Student: A tryptophan in a loop stands out at this site on the target, an SRPBCC family protein from Actinomycetota. The binder is a nanobody.

The target sequence is: MTSVEISRTLVKSPPELWSELQGDRLTEAVDGRITESSEPERTLAWAGRGASGTVRLESSSWGTKVTLTAEIEEQVADVGLWERMRGMQPPPPRAPEVERRLEALLDELGQAHKQPFTRD

The starting nanobody is: EVQLVESGGGLVQPGGSLTLSCAASGFTVSGSLMAWYRQAPGKKRELVAYILSEDIKRYMDSVKGRFTISRDNAKNSVYLQMNSLRAEDTAVYYCAKARGPALIVDAPGFNYWGQGTLVTVSS

A model of the two together, with the target as the first chain:
């Protein structure tokens, strides 16, 4: 289990950011679902494939601090002897990709306008 | 092409004043989140003030009441008026522009930086 934590301070109010987090942006970024929500505490919890985490909003003198956390289950495949003799490598860690997606979410929340909707 | 050029730094005695200027080109300052950062030797770069509009300005606590951020749209420039200067204000001051329409005030939210102007407050 690998943990990541990132945060940014945004020039947006907590109610505005809370509203934006209720849409698909969070669930798409984490490839998962919101599992707990508390508006009075400004916190969300989410769960996805092999990962779970939180979002927390805090007021600050500069704006609103948005903190994202994730706990990532790294899959360790035990490759057999024959595979090792053929030079097979274990899969790369997942944590860097999850962190990049969380950073992208923070960048998206930091935009002055909502992202265009997506059609299926 | 986006460029930011700071000027106005120098040597000043404690209690003195300086006006820093940031001349911008390649974009309009009135449509952007603009900031002043500073970095003293051996310290992390820190946010001093930002301006998003005439109604939305913020300052670090230690400079409130002494520093004023402003902009002049006709000159496409941002200013930092620094009054009642203290030794701890000694630093290189940087002008910064936010990435695109970003409203992120942490340093990663800014993708254009000037070269800096040195302010030294010393007896």
């Amino acid at each position: 289990m690998t943990s990541v934590e990132i945060s940014r301070t945004l020039v947006k109010s907590p109610p505005e950011l809370w509203s934006e987090l209720q849409g698909d942006r969070l669930t798409e970024a984490v490839d998962g679902r919101i599992t707990e929500s508390s508006e009075p505490e400004r916190t969300l919890a989410w769960a996805g494939r092999g990962a779970s985490g939180t979002v927390r909003l805090e007021s600050s003198s500069w704006g609103t601090k948005v903190t994202l956390t994730a706990e990532i289950e790294e899959q360790v495949a035990d490759v057999g002897l024959w595979e090792r003799m053929r030079g097979m490598q274990p899969p790369p860690p997942r944590a860097p990709e999850v962190e990049r997606r969380l950073e992208a979410l923070l960048d998206e929340l930091g935009q002055a306008h909502k992202q265009p909707f997506t059609r299926d | 092409e986006v460029q930011l050029v700071e000027s106005g730094g120098g040597l000043v005695q404690p209690g003195g004043s300086l006006t820093l200027s940031c001349a911008a080109s390649g974009f309009t300052v009135s449509g952007s989140l603009m900031a002043w950062y500073r970095q003293a030797p051996g310290k992390k770069r820190e946010l001093v003030a930002y301006i998003l509009s005439e109604d939305i300005k913020r300052y670090m606590d230690s400079v409130k009441g002494r520093f004023t951020i402003s902009r002049d749209n006709a000159k496409n420039s941002v200013y930092l008026q620094m009054n009642s200067l203290r030794a701890e204000d000694t630093a290189v001051y940087y002008c910064a522009k936010a990435r695109g329409p970003a409203l992120i005030v942490d340093a990663p939210g800014f993708n254009y930086w000037g070269q800096g102007t040195l302010v030294t407050v010393s007896s």

How do they meet?

Tutor: All structures and binding effects here come from predicted complexes and assessments of their interfaces, not from measurement. Numbering each chain sequentially, that tryptophan is target Trp62, and binder Leu47, Tyr50, Arg58 and Met60 gather around it. The binder's CDR3 loop runs along the target strand from Arg8 to Leu10 and on to Val11 and Lys12. It also reaches a helix ending at Gly110 and the loop residues Gln111 and Ala112 beyond.

Student: Binder Val105 in CDR3 rests against target Thr9, and their backbones share a hydrogen bond. What does p.Val105Trp do?

Tutor: Predicted binding is greatly reduced, so the parent sequence, meaning the best design so far, stays. No reliable pose emerges. An indole ring is probably too bulky for a place where the backbones lie so close.

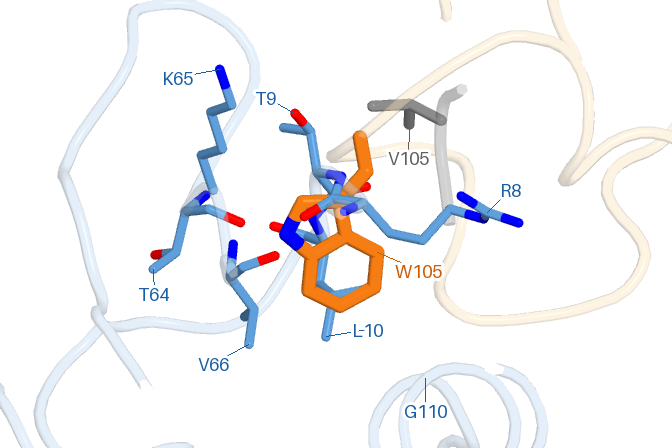
The p.Val105Trp variant is laid onto the parent pose near target Arg8, Thr9 and Leu10, with the old side chain gray, the new one orange and target residues blue. These views use one predicted model apiece and draw its polar contacts as dashes; the text goes by what most predictions agree on, which may be fewer bonds.

Student: What about p.Val105Gln, at the same contact with target Thr9?

Tutor: That variant is inferior by the score. The pose shifts, leaving the glutamine just grazing target Trp62. Backbone hydrogen bonds disappear between binder Pro101 and target Ala112, and between binder Leu103 and target Val11 and Gly110. Valine's compact, branched shape favors an extended backbone, which may keep the whole loop aligned.

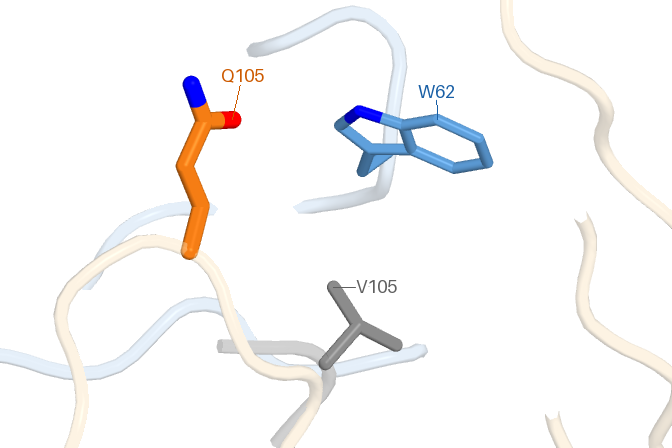
The p.Val105Gln swap is shown near target Trp62, with the old binder laid onto the new pose.

Student: Binder Pro101 leans on target Gln111 as well as bonding to the Ala112 backbone. How does p.Pro101Gly fare?

Tutor: The predicted effect is positive, and this becomes the parent sequence. Glycine gives up the packing against Gln111 but keeps the bond to Ala112. Its flexibility may let CDR3 settle more comfortably than proline's ring allows.

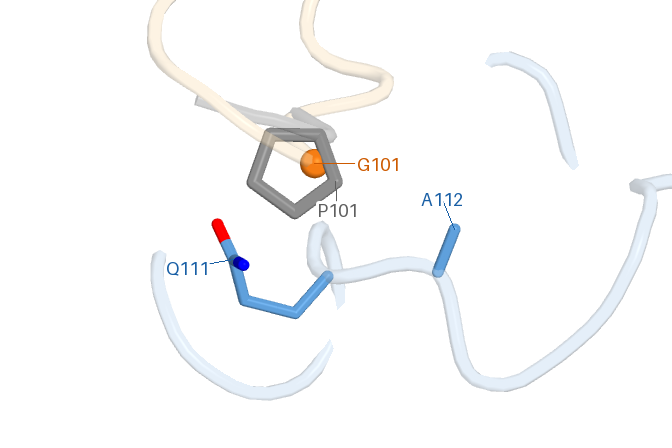
The p.Pro101Gly swap appears beside target Gln111 and Ala112.

Student: In CDR2, binder Tyr50 contacts target Val11 and Trp62 and hydrogen-bonds to the Trp62 backbone. What happens with p.Tyr50Met?

Tutor: Predicted binding is reduced, so tyrosine stays. Methionine still touches both residues, but the hydrogen bond is gone. This suggests that hydrophobic contact alone cannot replace a flat ring carrying a hydroxyl.

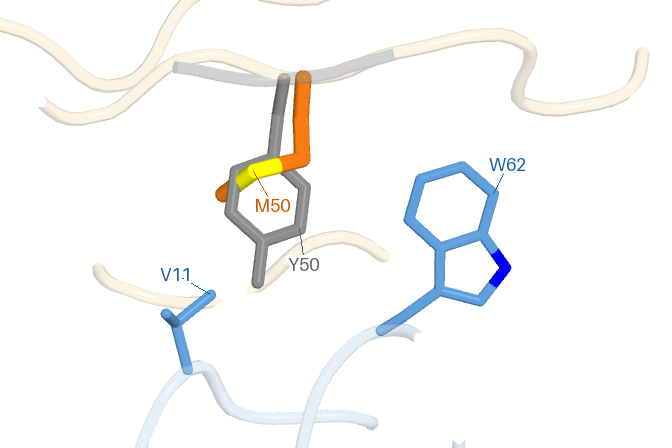
The p.Tyr50Met swap is shown with target Val11 and Trp62.

Student: Binder Ile104 now lies against target Arg8, Leu10 and Gly110. What does p.Ile104Leu give?

Tutor: It is inferior by the score and is dropped. Leucine keeps Arg8 and Leu10 but loses Gly110. Moving the branch one carbon outward seems to spoil a shape that touches strand and helix together.

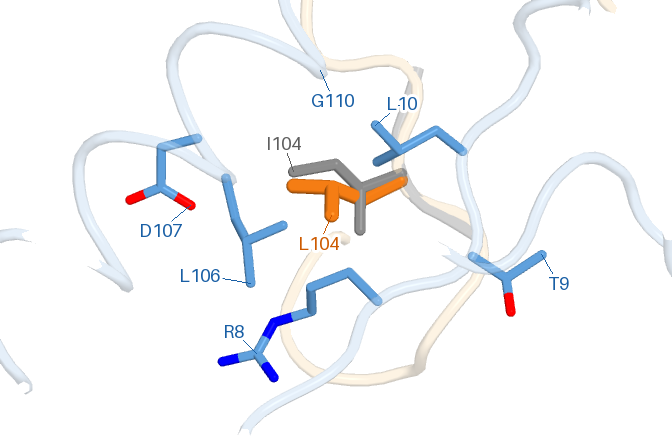
The p.Ile104Leu swap is drawn among target residues including Arg8, Leu10 and Gly110.

Student: Binder Tyr59 in CDR2 only brushes target Trp62. What about p.Tyr59Lys?

Tutor: Predicted binding is essentially unchanged, and the parent sequence keeps tyrosine. Lysine makes the same marginal contact, so this side chain probably contributes little to the interface.

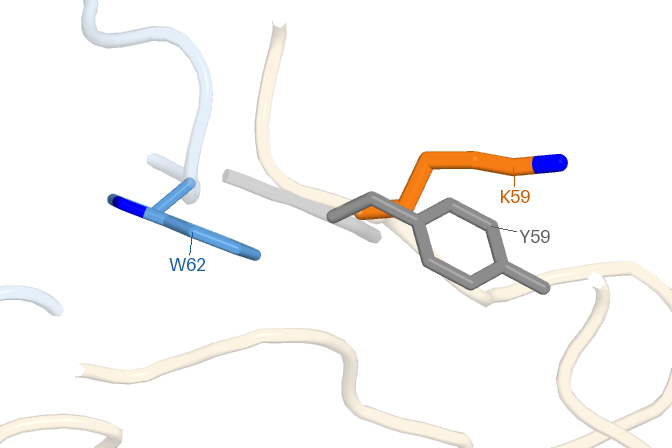
The p.Tyr59Lys swap appears with target Trp62.

Student: Binder Ser32 in CDR1 has no consistent contact with the target. What does p.Ser32His do?

Tutor: This variant is superior by the score, so His32 joins Gly101 in the parent sequence. Histidine makes no lasting contact either, so the contacts do not explain the gain.

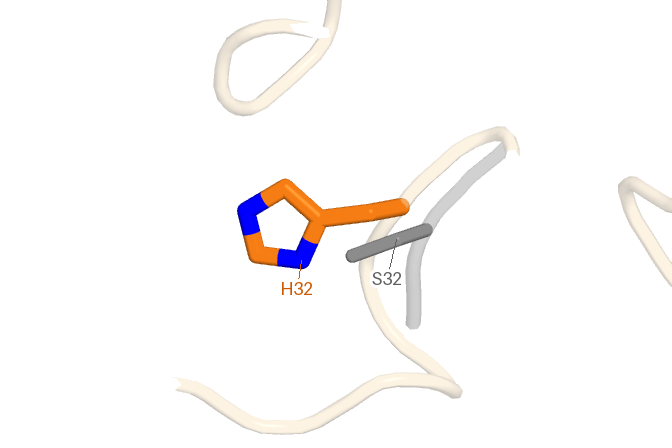
The p.Ser32His swap is shown with no target residue close enough to draw.

Student: Returning to binder Val105, paired with target Thr9, how does p.Val105His fare?

Tutor: The predicted effect is strongly negative, and valine stays. The binder cannot be placed with confidence. Like tryptophan and glutamine, histidine is larger than valine and lacks its branch next to the backbone, which may be what the strand pairing needs.

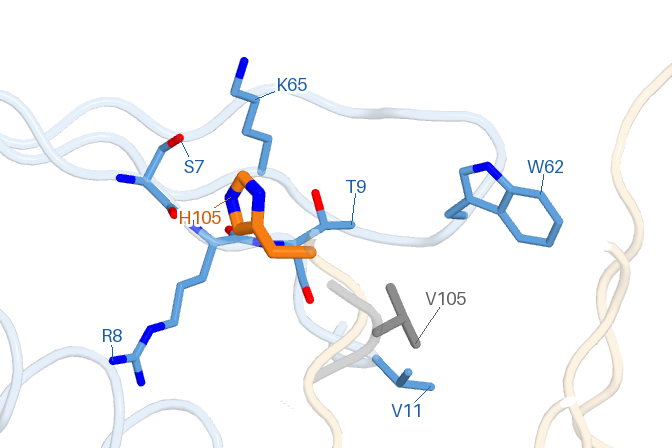
The p.Val105His variant is laid onto the parent pose near target Thr9, Val11 and Trp62.

Student: And p.Tyr50Lys, replacing the binder ring that meets target Val11 and Trp62?

Tutor: It is far inferior by the score and is discarded, with no dependable pose to inspect. Lysine removes the ring and hydroxyl, as methionine does, but would also bring a charge to a hydrophobic patch. That could account for the larger penalty.

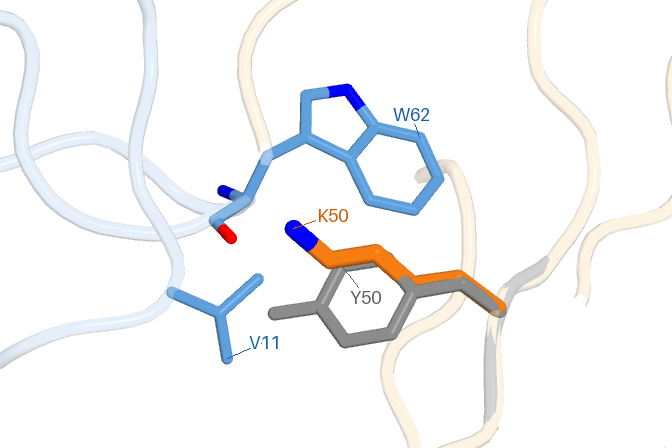
The p.Tyr50Lys variant is laid onto the parent pose beside target Val11 and Trp62.

Student: Binder Gly101 holds target Ala112 through a backbone hydrogen bond. What follows from p.Gly101Asp?

Tutor: Predicted binding is reduced, so glycine remains. The bond survives, but binder Arg99 now sits near target Arg8, bringing positive charges together. Since glycine outranks both proline and aspartate, the loop may need backbone freedom here, and the repulsion may add to aspartate's cost.

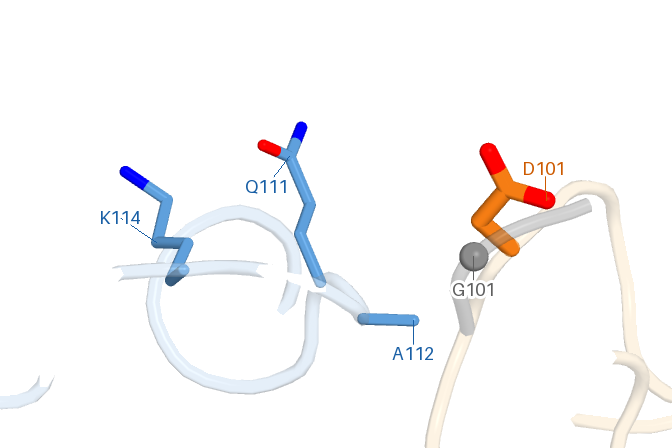
The p.Gly101Asp swap is shown with target Gln111, Ala112 and Lys114.

Student: Binder Asp106 sits against target Arg8 and Thr9 and hydrogen-bonds to the Thr9 backbone. What about p.Asp106Thr?

Tutor: The predicted effect is negative, and the swap is left behind. Threonine preserves the hydrogen bond but loses the packing against both residues. Aspartate probably fits better, and its negative charge may suit the neighboring arginine.

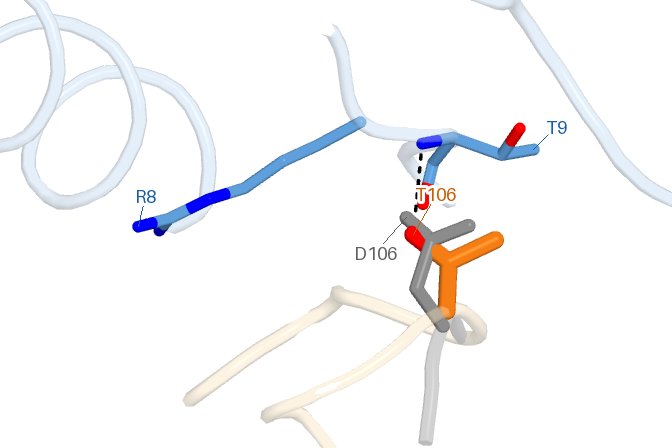
The p.Asp106Thr swap appears beside target Arg8 and Thr9.

Student: What does p.Asp106Tyr do at that same spot by target Arg8 and Thr9?

Tutor: Predicted binding is sharply reduced, so aspartate stays. Tyrosine finds no stable contact, and binder Val105 now rests against target Trp62 instead of Thr9. The large ring apparently cannot fit and disturbs its neighbor too.

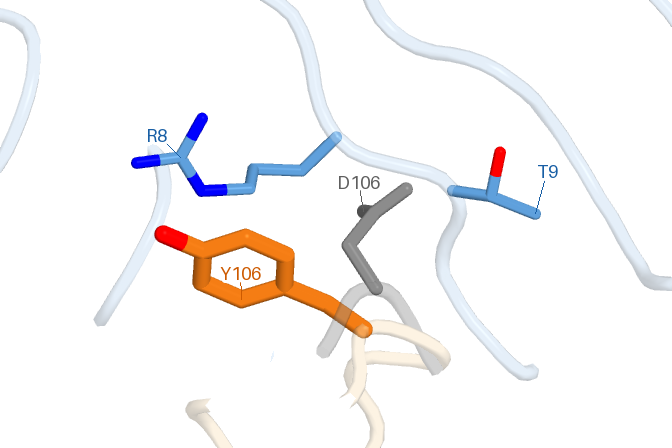
The p.Asp106Tyr swap is drawn with target Arg8 and Thr9.

Student: In CDR1, binder Leu33 touches target Val11. How does p.Leu33Ser turn out?

Tutor: By the score it is far inferior, and leucine is retained. The prediction settles on no trustworthy pose. Small, polar serine probably cannot provide the hydrophobic cover that leucine gives Val11.

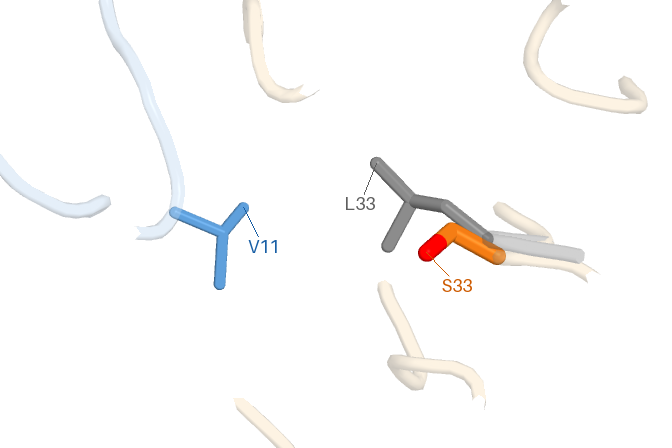
The p.Leu33Ser variant is laid onto the parent pose next to target Val11.

Student: Binder Ala102 makes only glancing contact with target Gly110 and Gln111. What about p.Ala102Gly?

Tutor: Predicted binding is improved, and Gly102 enters the parent sequence. Its own contacts remain faint, but binder Pro108 now lies against target Arg8. Added flexibility may let a more distant part of CDR3 close onto the strand.

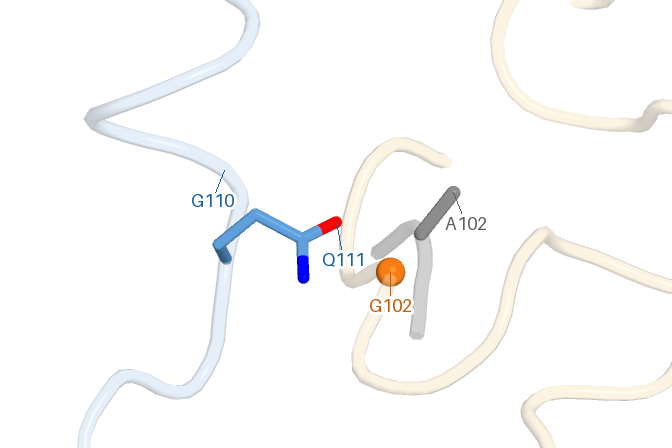
The p.Ala102Gly swap is shown near target Gly110 and Gln111.

Student: In this parent sequence, binder Ile104 still meets target Arg8, Leu10 and Gly110. What does p.Ile104Leu do here?

Tutor: The predicted effect is strongly negative, a larger loss than before, and isoleucine stays. Leucine again keeps Arg8 and Leu10 while missing Gly110, and now binder Asp106 also loses its packing against target Thr9. The more flexible loop may depend more on isoleucine as an anchor, though the two parent sequences differ at both 32 and 102.

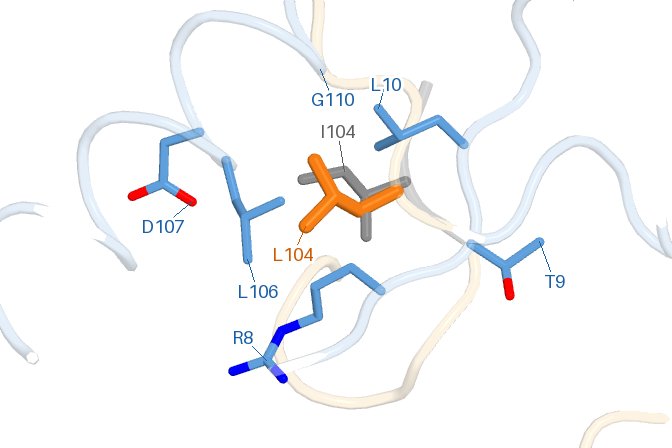
The p.Ile104Leu swap appears among target residues including Arg8, Thr9, Leu10 and Gly110.

Student: Which design ranks highest overall?

Tutor: It is p.Ser32His/p.Pro101Gly/p.Ala102Gly, which is far superior to the start by the score and has a confidently predicted interface.

Its sequence is: EVQLVESGGGLVQPGGSLTLSCAASGFTVSGHLMAWYRQAPGKKRELVAYILSEDIKRYMDSVKGRFTISRDNAKNSVYLQMNSLRAEDTAVYYCAKARGGGLIVDAPGFNYWGQGTLVTVSS

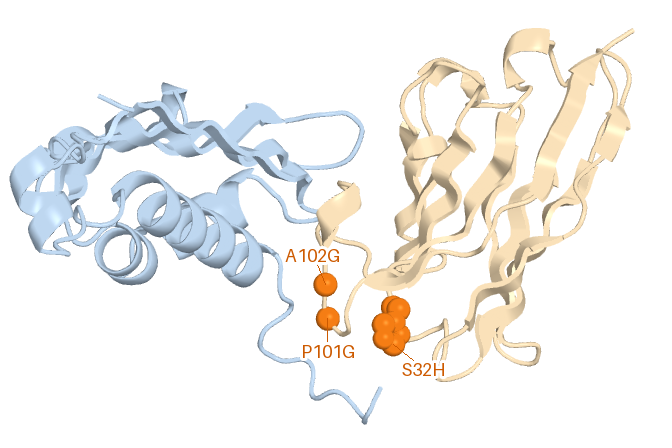
The whole final complex shows the target in pale blue and the binder in pale orange, with side chains that differ from the start as orange spheres.

Student: So what does this target want from a binder?

Tutor: The predictions favor a CDR3 that bonds to the target's backbone. Binder Gly101 pairs with target Ala112, binder Leu103 with target Val11 and Gly110, and binder Val105 with target Thr9. Leu103 also lays its side chain against target Val11, Lys12 and Ala112, though no variant tests it. Along this loop, the preferred residues are flexible glycines at 101 and 102, isoleucine at 104 to span strand and helix, compact valine at 105 and short, acidic aspartate at 106, with Pro108 resting on target Arg8.

Around target Val11 and Trp62, the predictions favor hydrophobic leucine at binder position 33 and tyrosine at 50, which offers both a ring and a hydrogen bond. Binder Leu47, Arg58 and Met60, also untested, complete the surround of Trp62. Histidine is favored at 32 for no evident reason, and position 59 tolerates lysine.

They disfavor leucine at 104, proline or aspartate at 101, methionine at 50, glutamine at 105 and threonine at 106. They also weigh heavily against rings at 105 or 106, and against serine at 33 or lysine at 50, where the binder covers the target's hydrophobic patch.